The target is an ABM domain-containing protein, possibly a single domain of it: MGVIRLTGHMDVPEDRVATVAAALPEHLRLTRAEPGCLRFDIGRDPACPIRFEVDEAFRDRAAFDAHQTRAAGSDWARITAGCTRVYSITEDG

The starting binder is an antibody Fv with VH and VL chains: VH: QVQLVQSGAEVKKPGASVKVSCKASGYTFTKYYIHWVRQAPGQGLEWMGYINPNIGITQYNEKFKGKATMTSDTSASTAYMELSSLRSDDTAVYYCARQSNSTFRQFGYWGQGTTVTVSS VL: DIVMTQSPSTLSASVGDRVTITCKASQSIDSDLAWYQQKPGKAPKLLISDSRNLESGVPSRFSGSGSGTEFTLTISSLQPDDFATYFCQQILYQNLTFGQGTKLEIK

Structure prediction before any mutation:
Amino acid sequence: MGVIRLTGHMDVPEDRVATVAAALPEHLRLTRAEPGCLRFDIGRDPACPIRFEVDEAFRDRAAFDAHQTRAAGSDWARITAGCTRVYSITEDG
Amino acid sequence: QVQLVQSGAEVKKPGASVKVSCKASGYTFTKYYIHWVRQAPGQGLEWMGYINPNIGITQYNEKFKGKATMTSDTSASTAYMELSSLRSDDTAVYYCARQSNSTFRQFGYWGQGTTVTVSS
Amino acid sequence: DIVMTQSPSTLSASVGDRVTITCKASQSIDSDLAWYQQKPGKAPKLLISDSRNLESGVPSRFSGSGSGTEFTLTISSLQPDDFATYFCQQILYQNLTFGQGTKLEIK
């Protein structure tokens, strides 16, 4: 059972960027408090202001699935609904 | 070409505060995270935290919450770290470091360091 | 926090020697480890990423290996420019941590 890594980006429509950016600190806090969250960072690409870059690591598949379940029911999910996501998910051995 | 130039050495008394600056050049300032790392005399390296200068998001090593405040001024391409309520064991060299291009967690470019000495 | 323990703390060696520095993590960090070189009075310099990938401009006599909890930095034929202190750093966990350092001195 290996570490689950998620990297990539979420693109936010220009008229929603300020709202998403304002919601980000609480999303980071809640995720970093989850059992099994090893790393959770979301940054912005200054060359592409609508792009939020994501770098996540979770202890195992169960921790990752628990995160996905909590996030799906959160304010973050509602605020980021419909944003384009391009993610790569890998599992280390 | 990437340069991080830090403010000069500081001598402070216990209880004072200090603000160290880190001026970046040779790249788009908001594109990469700035980290702060301290090194006490004769000691190893200790990560203090980072700031994402694009959106102002910070992450602190828990040890330094309440001690350090990291900010940035994008118009001046400058990151700052303020240390409050200084004690003698805050005496150290403080480095700013920019993330490598490939990952924000390792440090490809470093400032020259700022020595902060706290003595009564 | 993940404790990174380096050995030896100090290493005396001669030009031309092969030297090995070890870094041990208190828990698995997969291959998420970097190596830095620091000379007296200077800032650290990134040498190796992902436990084994040499950074641009780093001489080929440097190599890294390992995964999980045990990692090594090897200098195949020590040069005068290599006398410095070396640090490992784990980058898997949110709270980044360094090893305590290994000082490589002239014998």

The site centres on target strands that mix the nonpolar Val3, Leu38 and Ile42 with the charged Arg5, Arg39 and Asp41. Beside them lie a helical stretch carrying Leu24, Leu28 and Arg32, and a loop running from Arg44 to Pro46. All the structures and binding effects described here come from a prediction model, not from laboratory experiments.

Numbering is sequential along each chain, and binder residues are marked VH or VL. Each trial makes one replacement in the template, the best design so far, and is judged against it.

## Trial 1

How does VL Leu92Phe compare with the starting design?

It ranks worse. In CDR-L3, the leucine rests against target Val3 and Leu38 while its backbone hydrogen-bonds to target Arg39. The phenylalanine variant has no reliable bound pose, so its contacts are unknown, though the rigid ring may fit this patch poorly.

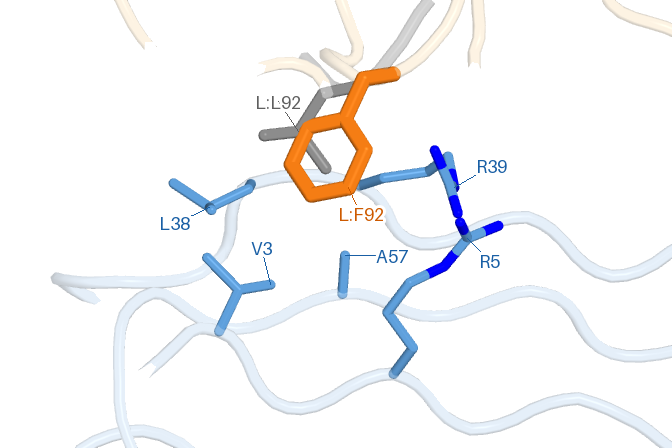
VL Leu92Phe near target Val3, Leu38 and Arg39, with the old side chain gray, the new one orange and target residues blue. The close-ups each come from a single predicted structure, whose polar contacts are dashed; the discussion ignores those that don't recur across predictions.

## Trial 2

What follows from VH Arg105Tyr in CDR-H3?

The variant is a poorer predicted binder. Arginine forms a salt bridge with target Asp41 and lies against target Arg39, despite their like charges. Tyrosine yields no trustworthy pose. Losing the salt bridge plausibly costs more than easing the repulsion gains.

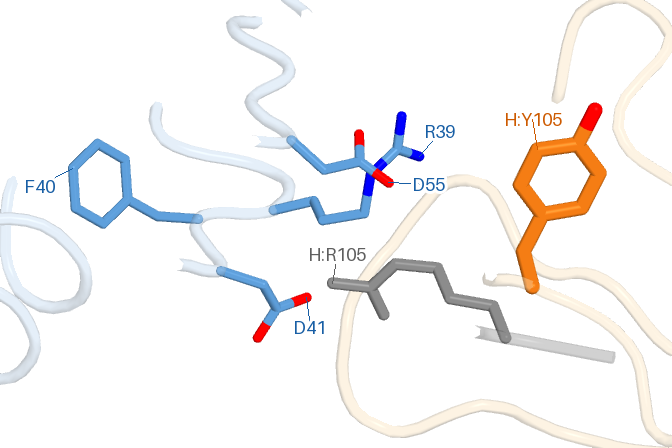
VH Arg105Tyr, overlaid on the template's pose, beside target Arg39 and Asp41.

## Trial 3

Does VH Thr30Ile change the ranking?

It ranks about the same and is not carried forward. Threonine and isoleucine both touch target Pro46 from CDR-H1, suggesting that this contact depends on neither the hydroxyl nor extra nonpolar surface.

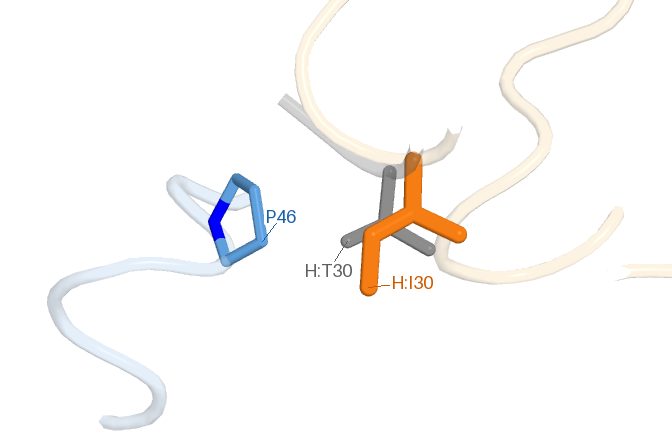
VH Thr30Ile next to target Pro46.

## Trial 4

How does VH Ile57Arg fare in CDR-H2?

It is predicted to be damaging. Isoleucine covers Pro25 and Leu28 on the target helix, and with arginine the complex cannot be modelled confidently. A long, charged side chain is probably a poor partner for this nonpolar surface.

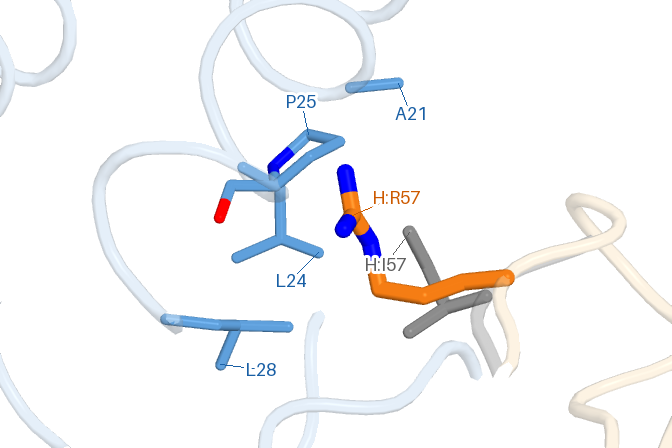
VH Ile57Arg, placed on the template's pose, near target Leu24, Pro25 and Leu28.

## Trial 5

Where does VL Leu92Thr place the design?

The design scores below the template. Threonine is shorter and more polar than leucine, so it may fail to cover target Val3 and Leu38. Without a dependable pose, that remains an inference.

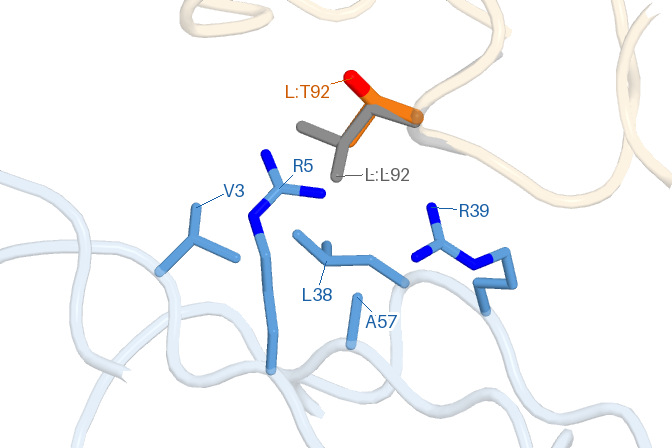
VL Leu92Thr, overlaid on the template's pose, by target Val3, Leu38 and Arg39.

## Trial 6

What is the effect of VL Asp30Ile in CDR-L1?

It is predicted to be advantageous, and the variant becomes the template. The aspartate makes a salt bridge with target Arg5, but also lies against target Val3 and the similarly negative target Asp92. Isoleucine still touches Val3 and Asp92, without the charge. Relief from repulsion seems to outweigh both the lost salt bridge and a lost contact between VL Leu92 and target Val3.

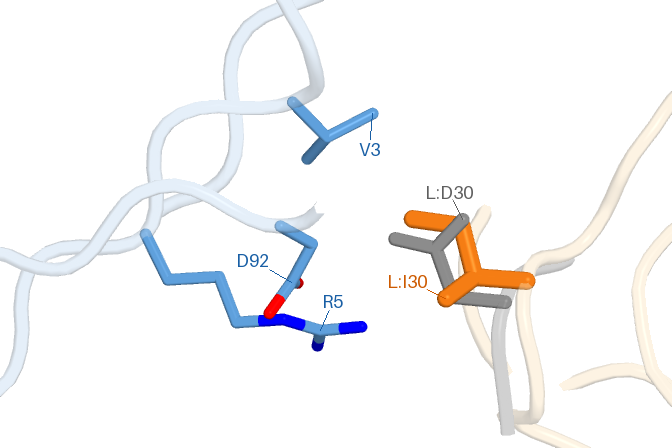
VL Asp30Ile among target Val3, Arg5 and Asp92.

## Trial 7

How does the new template respond to VL Leu92Trp?

The variant ranks far worse. Leucine here sits against target Leu38, whereas tryptophan leaves the binding arrangement uncertain. Its bulky indole may need more room than the position offers.

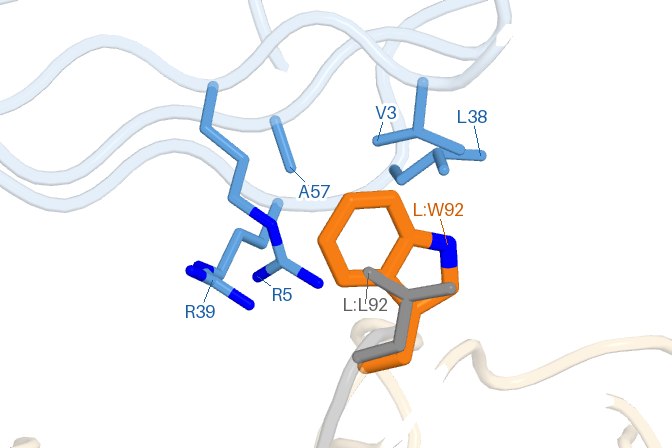
VL Leu92Trp, set on the template's pose, near target Val3, Leu38 and Arg39.

## Trial 8

What happens with VL Leu92Val?

It scores far below the template, and no convincing pose emerges. Valine is nonpolar like leucine, but it is shorter and branches closer to the backbone. Meeting target Leu38 apparently takes a particular reach and shape as well as hydrophobicity.

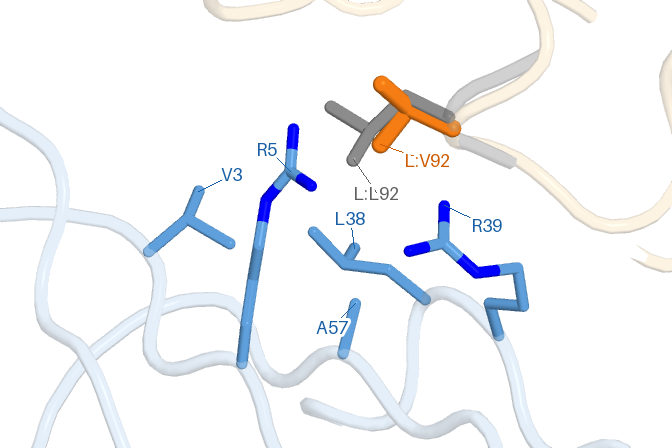
VL Leu92Val with target Val3, Leu38 and Arg39.

## Trial 9

How does VH Tyr33His in CDR-H1 rank?

It ranks far better and joins VL Asp30Ile in the template. Tyrosine hydrogen-bonds to the backbone of target Ile42, while histidine only grazes target Ile42 and Gly43. Elsewhere, VH Lys31 gains a salt bridge with target Asp45, and VH Asn54 a hydrogen bond to target Arg44. VH Thr30 leaves target Pro46, and VH Tyr50 and VL Gln94 lose hydrogen bonds to target Asp41.

The histidine's own contacts do not explain so large a gain. The smaller ring may let its neighbours settle more favorably against the target loop.

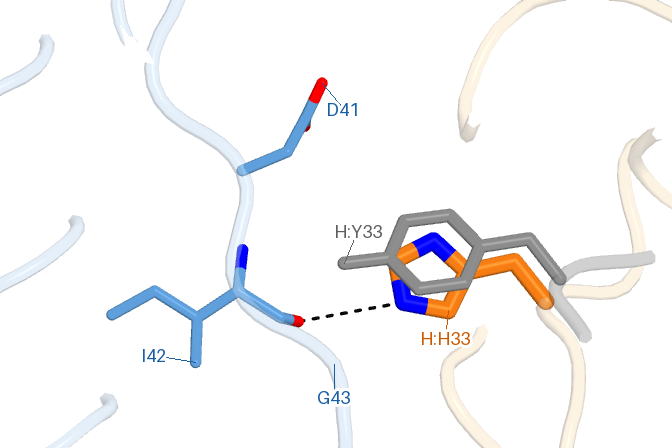
VH Tyr33His beside target Asp41, Ile42 and Gly43.

## Trial 10

What does VL Ile91Glu do in CDR-L3?

It makes a poorer predicted binder. The backbone hydrogen bond to target Arg39 persists, but VH Arg105 loses its packing against target Asp41, as does VL Gln94 against target Leu38. New hydrogen bonds from VH Tyr50 and VH Gln59 do not appear to compensate. The cost may be indirect, with the added charge unsettling neighbouring residues.

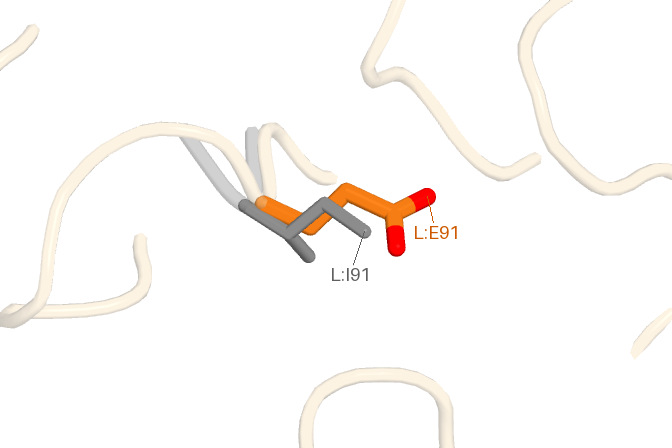
VL Ile91Glu, with no target residue near enough to be drawn.

## Trial 11

How does VH Phe104Tyr compare with the template?

It is predicted to be severely damaging. This CDR-H3 phenylalanine lies across target Asp41, Ile42, Gly43, Glu53 and Asp55, whereas tyrosine keeps no consistent contact. Among other shifts, VH Asn54 loses its hydrogen bond to target Arg44. The ring probably fits too closely to accommodate a hydroxyl, which needs both space and a polar partner.

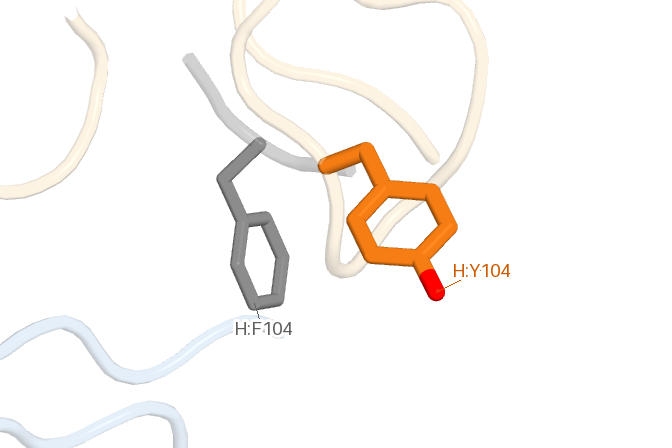
VH Phe104Tyr, with the old binder laid onto the new pose and no target residue close enough to show.

## Trial 12

Does VH Thr28Phe alter the outcome?

It is predicted to be tolerated, ranking about level, and the template is unchanged. Threonine in CDR-H1 rests on target Pro46, which the phenylalanine only brushes. This contact seems to contribute little.

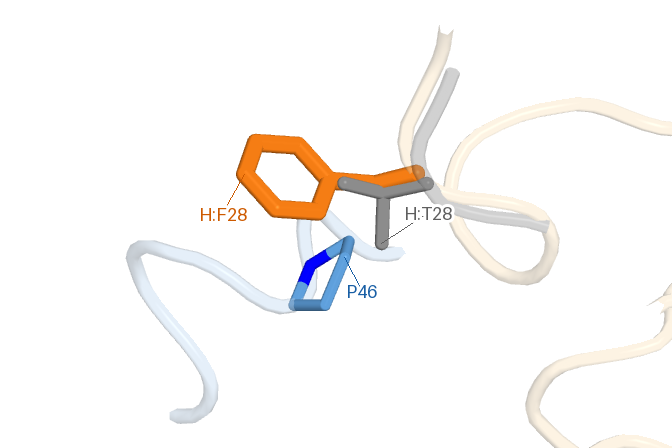
VH Thr28Phe near target Pro46.

## Trial 13

Where does VH Asn54Arg in CDR-H2 stand?

It scores below the template. Asparagine touches target Arg44 and hydrogen-bonds to it. Arginine keeps the packing and also reaches target Pro46, but trades the hydrogen bond for a close pairing of positive charges, the likely source of the penalty.

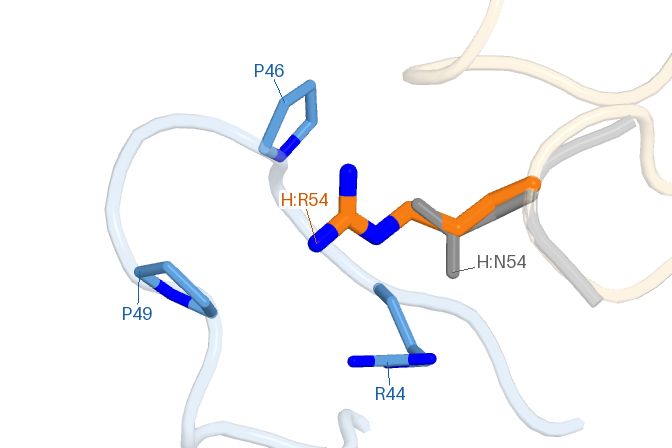
VH Asn54Arg beside target Arg44 and Pro46.

## Trial 14

What is the result of VL Leu92Tyr?

The design is a far poorer predicted binder. The template's leucine contacts target Leu38 and bonds through its backbone to target Arg39, but the tyrosine variant cannot be placed with confidence. As with phenylalanine and tryptophan, an aromatic ring appears ill suited to this space.

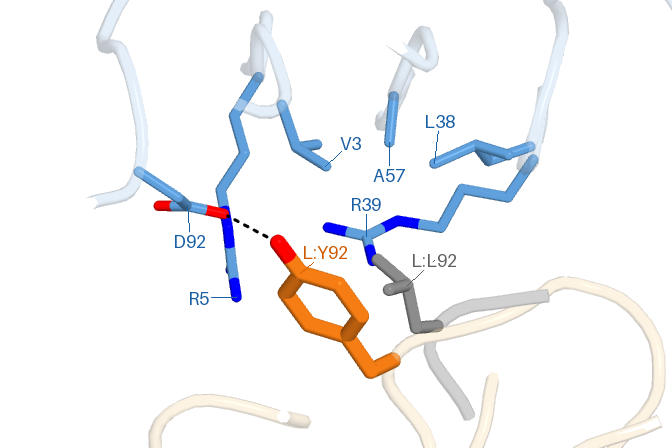
VL Leu92Tyr near target Val3, Leu38 and Arg39.

## Trial 15

How does the design fare with VH Arg105Gly?

It ranks far worse. Arginine lies against target Arg39 and Asp41 and forms a salt bridge with the latter, while glycine has no lasting hold on the target. Although hydrogen bonds appear elsewhere, VH Lys31 loses its salt bridge with target Asp45 and VH Phe104 its contact with target Ile42. Together with the tyrosine result, this suggests that the positive charge matters, and glycine may also loosen CDR-H3.

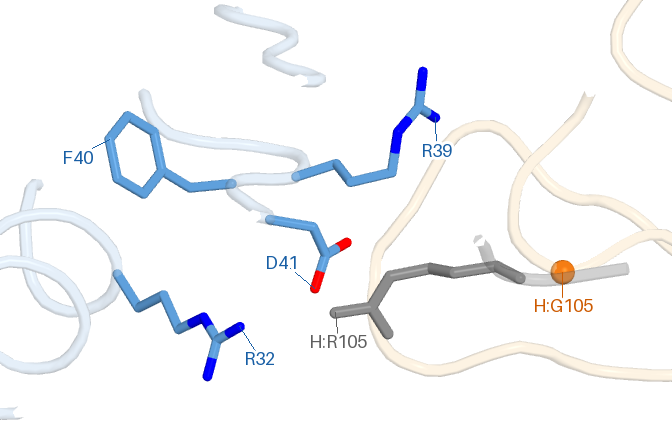
VH Arg105Gly with target Arg32, Arg39 and Asp41.

## Trial 16

What comes of VH Lys31His in CDR-H1?

The replacement is predicted to be damaging. Lysine runs along target Asp45 and Pro46, pairing its charge with the aspartate. Histidine touches Pro46 and hydrogen-bonds to its backbone, but the salt bridge disappears, as does the bond from VH Asn54 to target Arg44. A shorter, mostly neutral side chain seems unable to stand in for lysine.

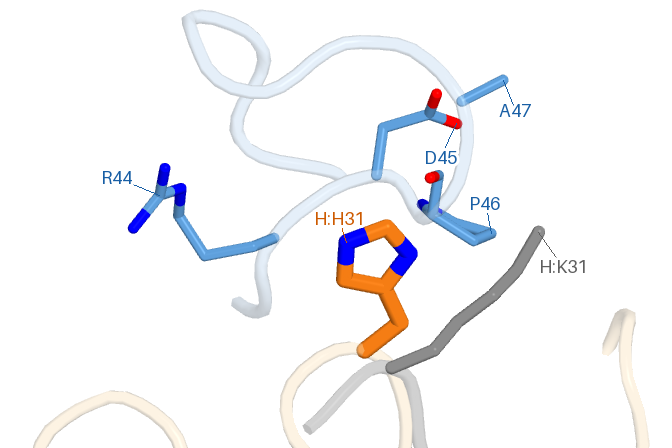
VH Lys31His against target Arg44, Asp45 and Pro46.

## Trial 17

How does VH Ile55Leu in CDR-H2 compare?

It scores above the template and is carried forward. Both isomers contact target Leu24, and nearby VH Ile57 loses touch with target Pro25. These contacts do not account for the gain, although leucine's branching may suit the helix surface better.

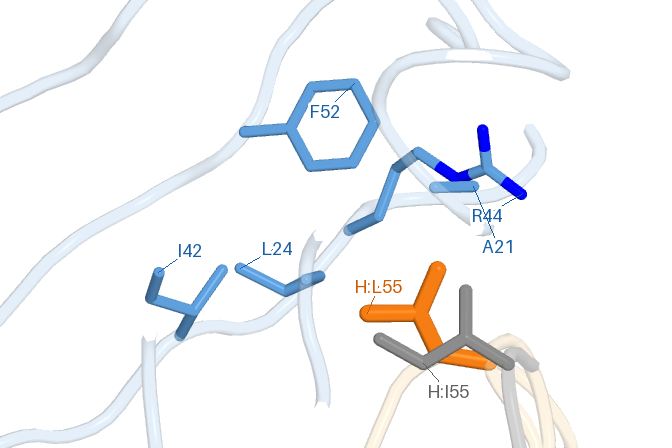
VH Ile55Leu near target Leu24, Ile42 and Arg44.

## The resulting design

The best design overall is VL Asp30Ile + VH Tyr33His + VH Ile55Leu: VH: QVQLVQSGAEVKKPGASVKVSCKASGYTFTKYHIHWVRQAPGQGLEWMGYINPNLGITQYNEKFKGKATMTSDTSASTAYMELSSLRSDDTAVYYCARQSNSTFRQFGYWGQGTTVTVSS VL: DIVMTQSPSTLSASVGDRVTITCKASQSIISDLAWYQQKPGKAPKLLISDSRNLESGVPSRFSGSGSGTEFTLTISSLQPDDFATYFCQQILYQNLTFGQGTKLEIK

It ranks far better than the start, and its interface is predicted with confidence. In this model, VH His33 and VH Asn52 both hydrogen-bond to the backbone of target Ile42.

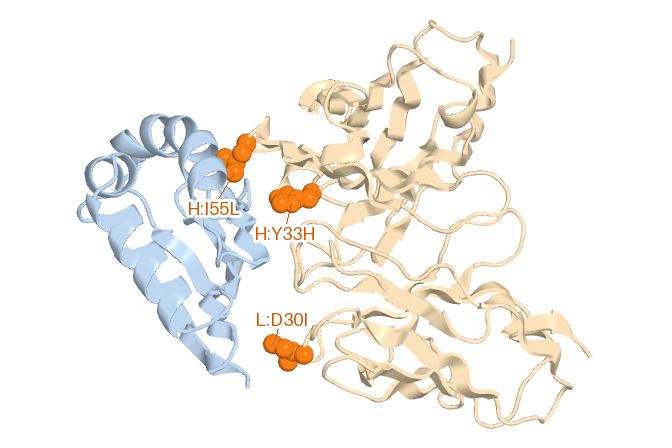
The final complex, with the target pale blue, the binder pale orange and the side chains that differ from the start as orange spheres.

## What this target wants

On the target's strands, the predictions favor phenylalanine at VH 104, without an added hydroxyl, and arginine at VH 105 to pair with target Asp41. They favor leucine at VL 92 against target Leu38, where every smaller or aromatic replacement tried ranks worse. VL Asp32 forms salt bridges with target Arg5 and Arg39, though no trial tests its importance.

Along the target loop, the models prefer complementary polar partners: lysine at VH 31 for target Asp45 and asparagine at VH 54 for target Arg44, with histidine over tyrosine at VH 33. Aliphatic side chains do best at VH 55 and VH 57, facing the helix, and at VL 30, facing target Val3 and Asp92. VH 28 and VH 30 are indifferent to the replacements tried.

The predictions disfavor a negative charge at VL 30 or VL 91, arginine at VH 54 or VH 57, and giving up the salt bridges to target Asp41 and Asp45.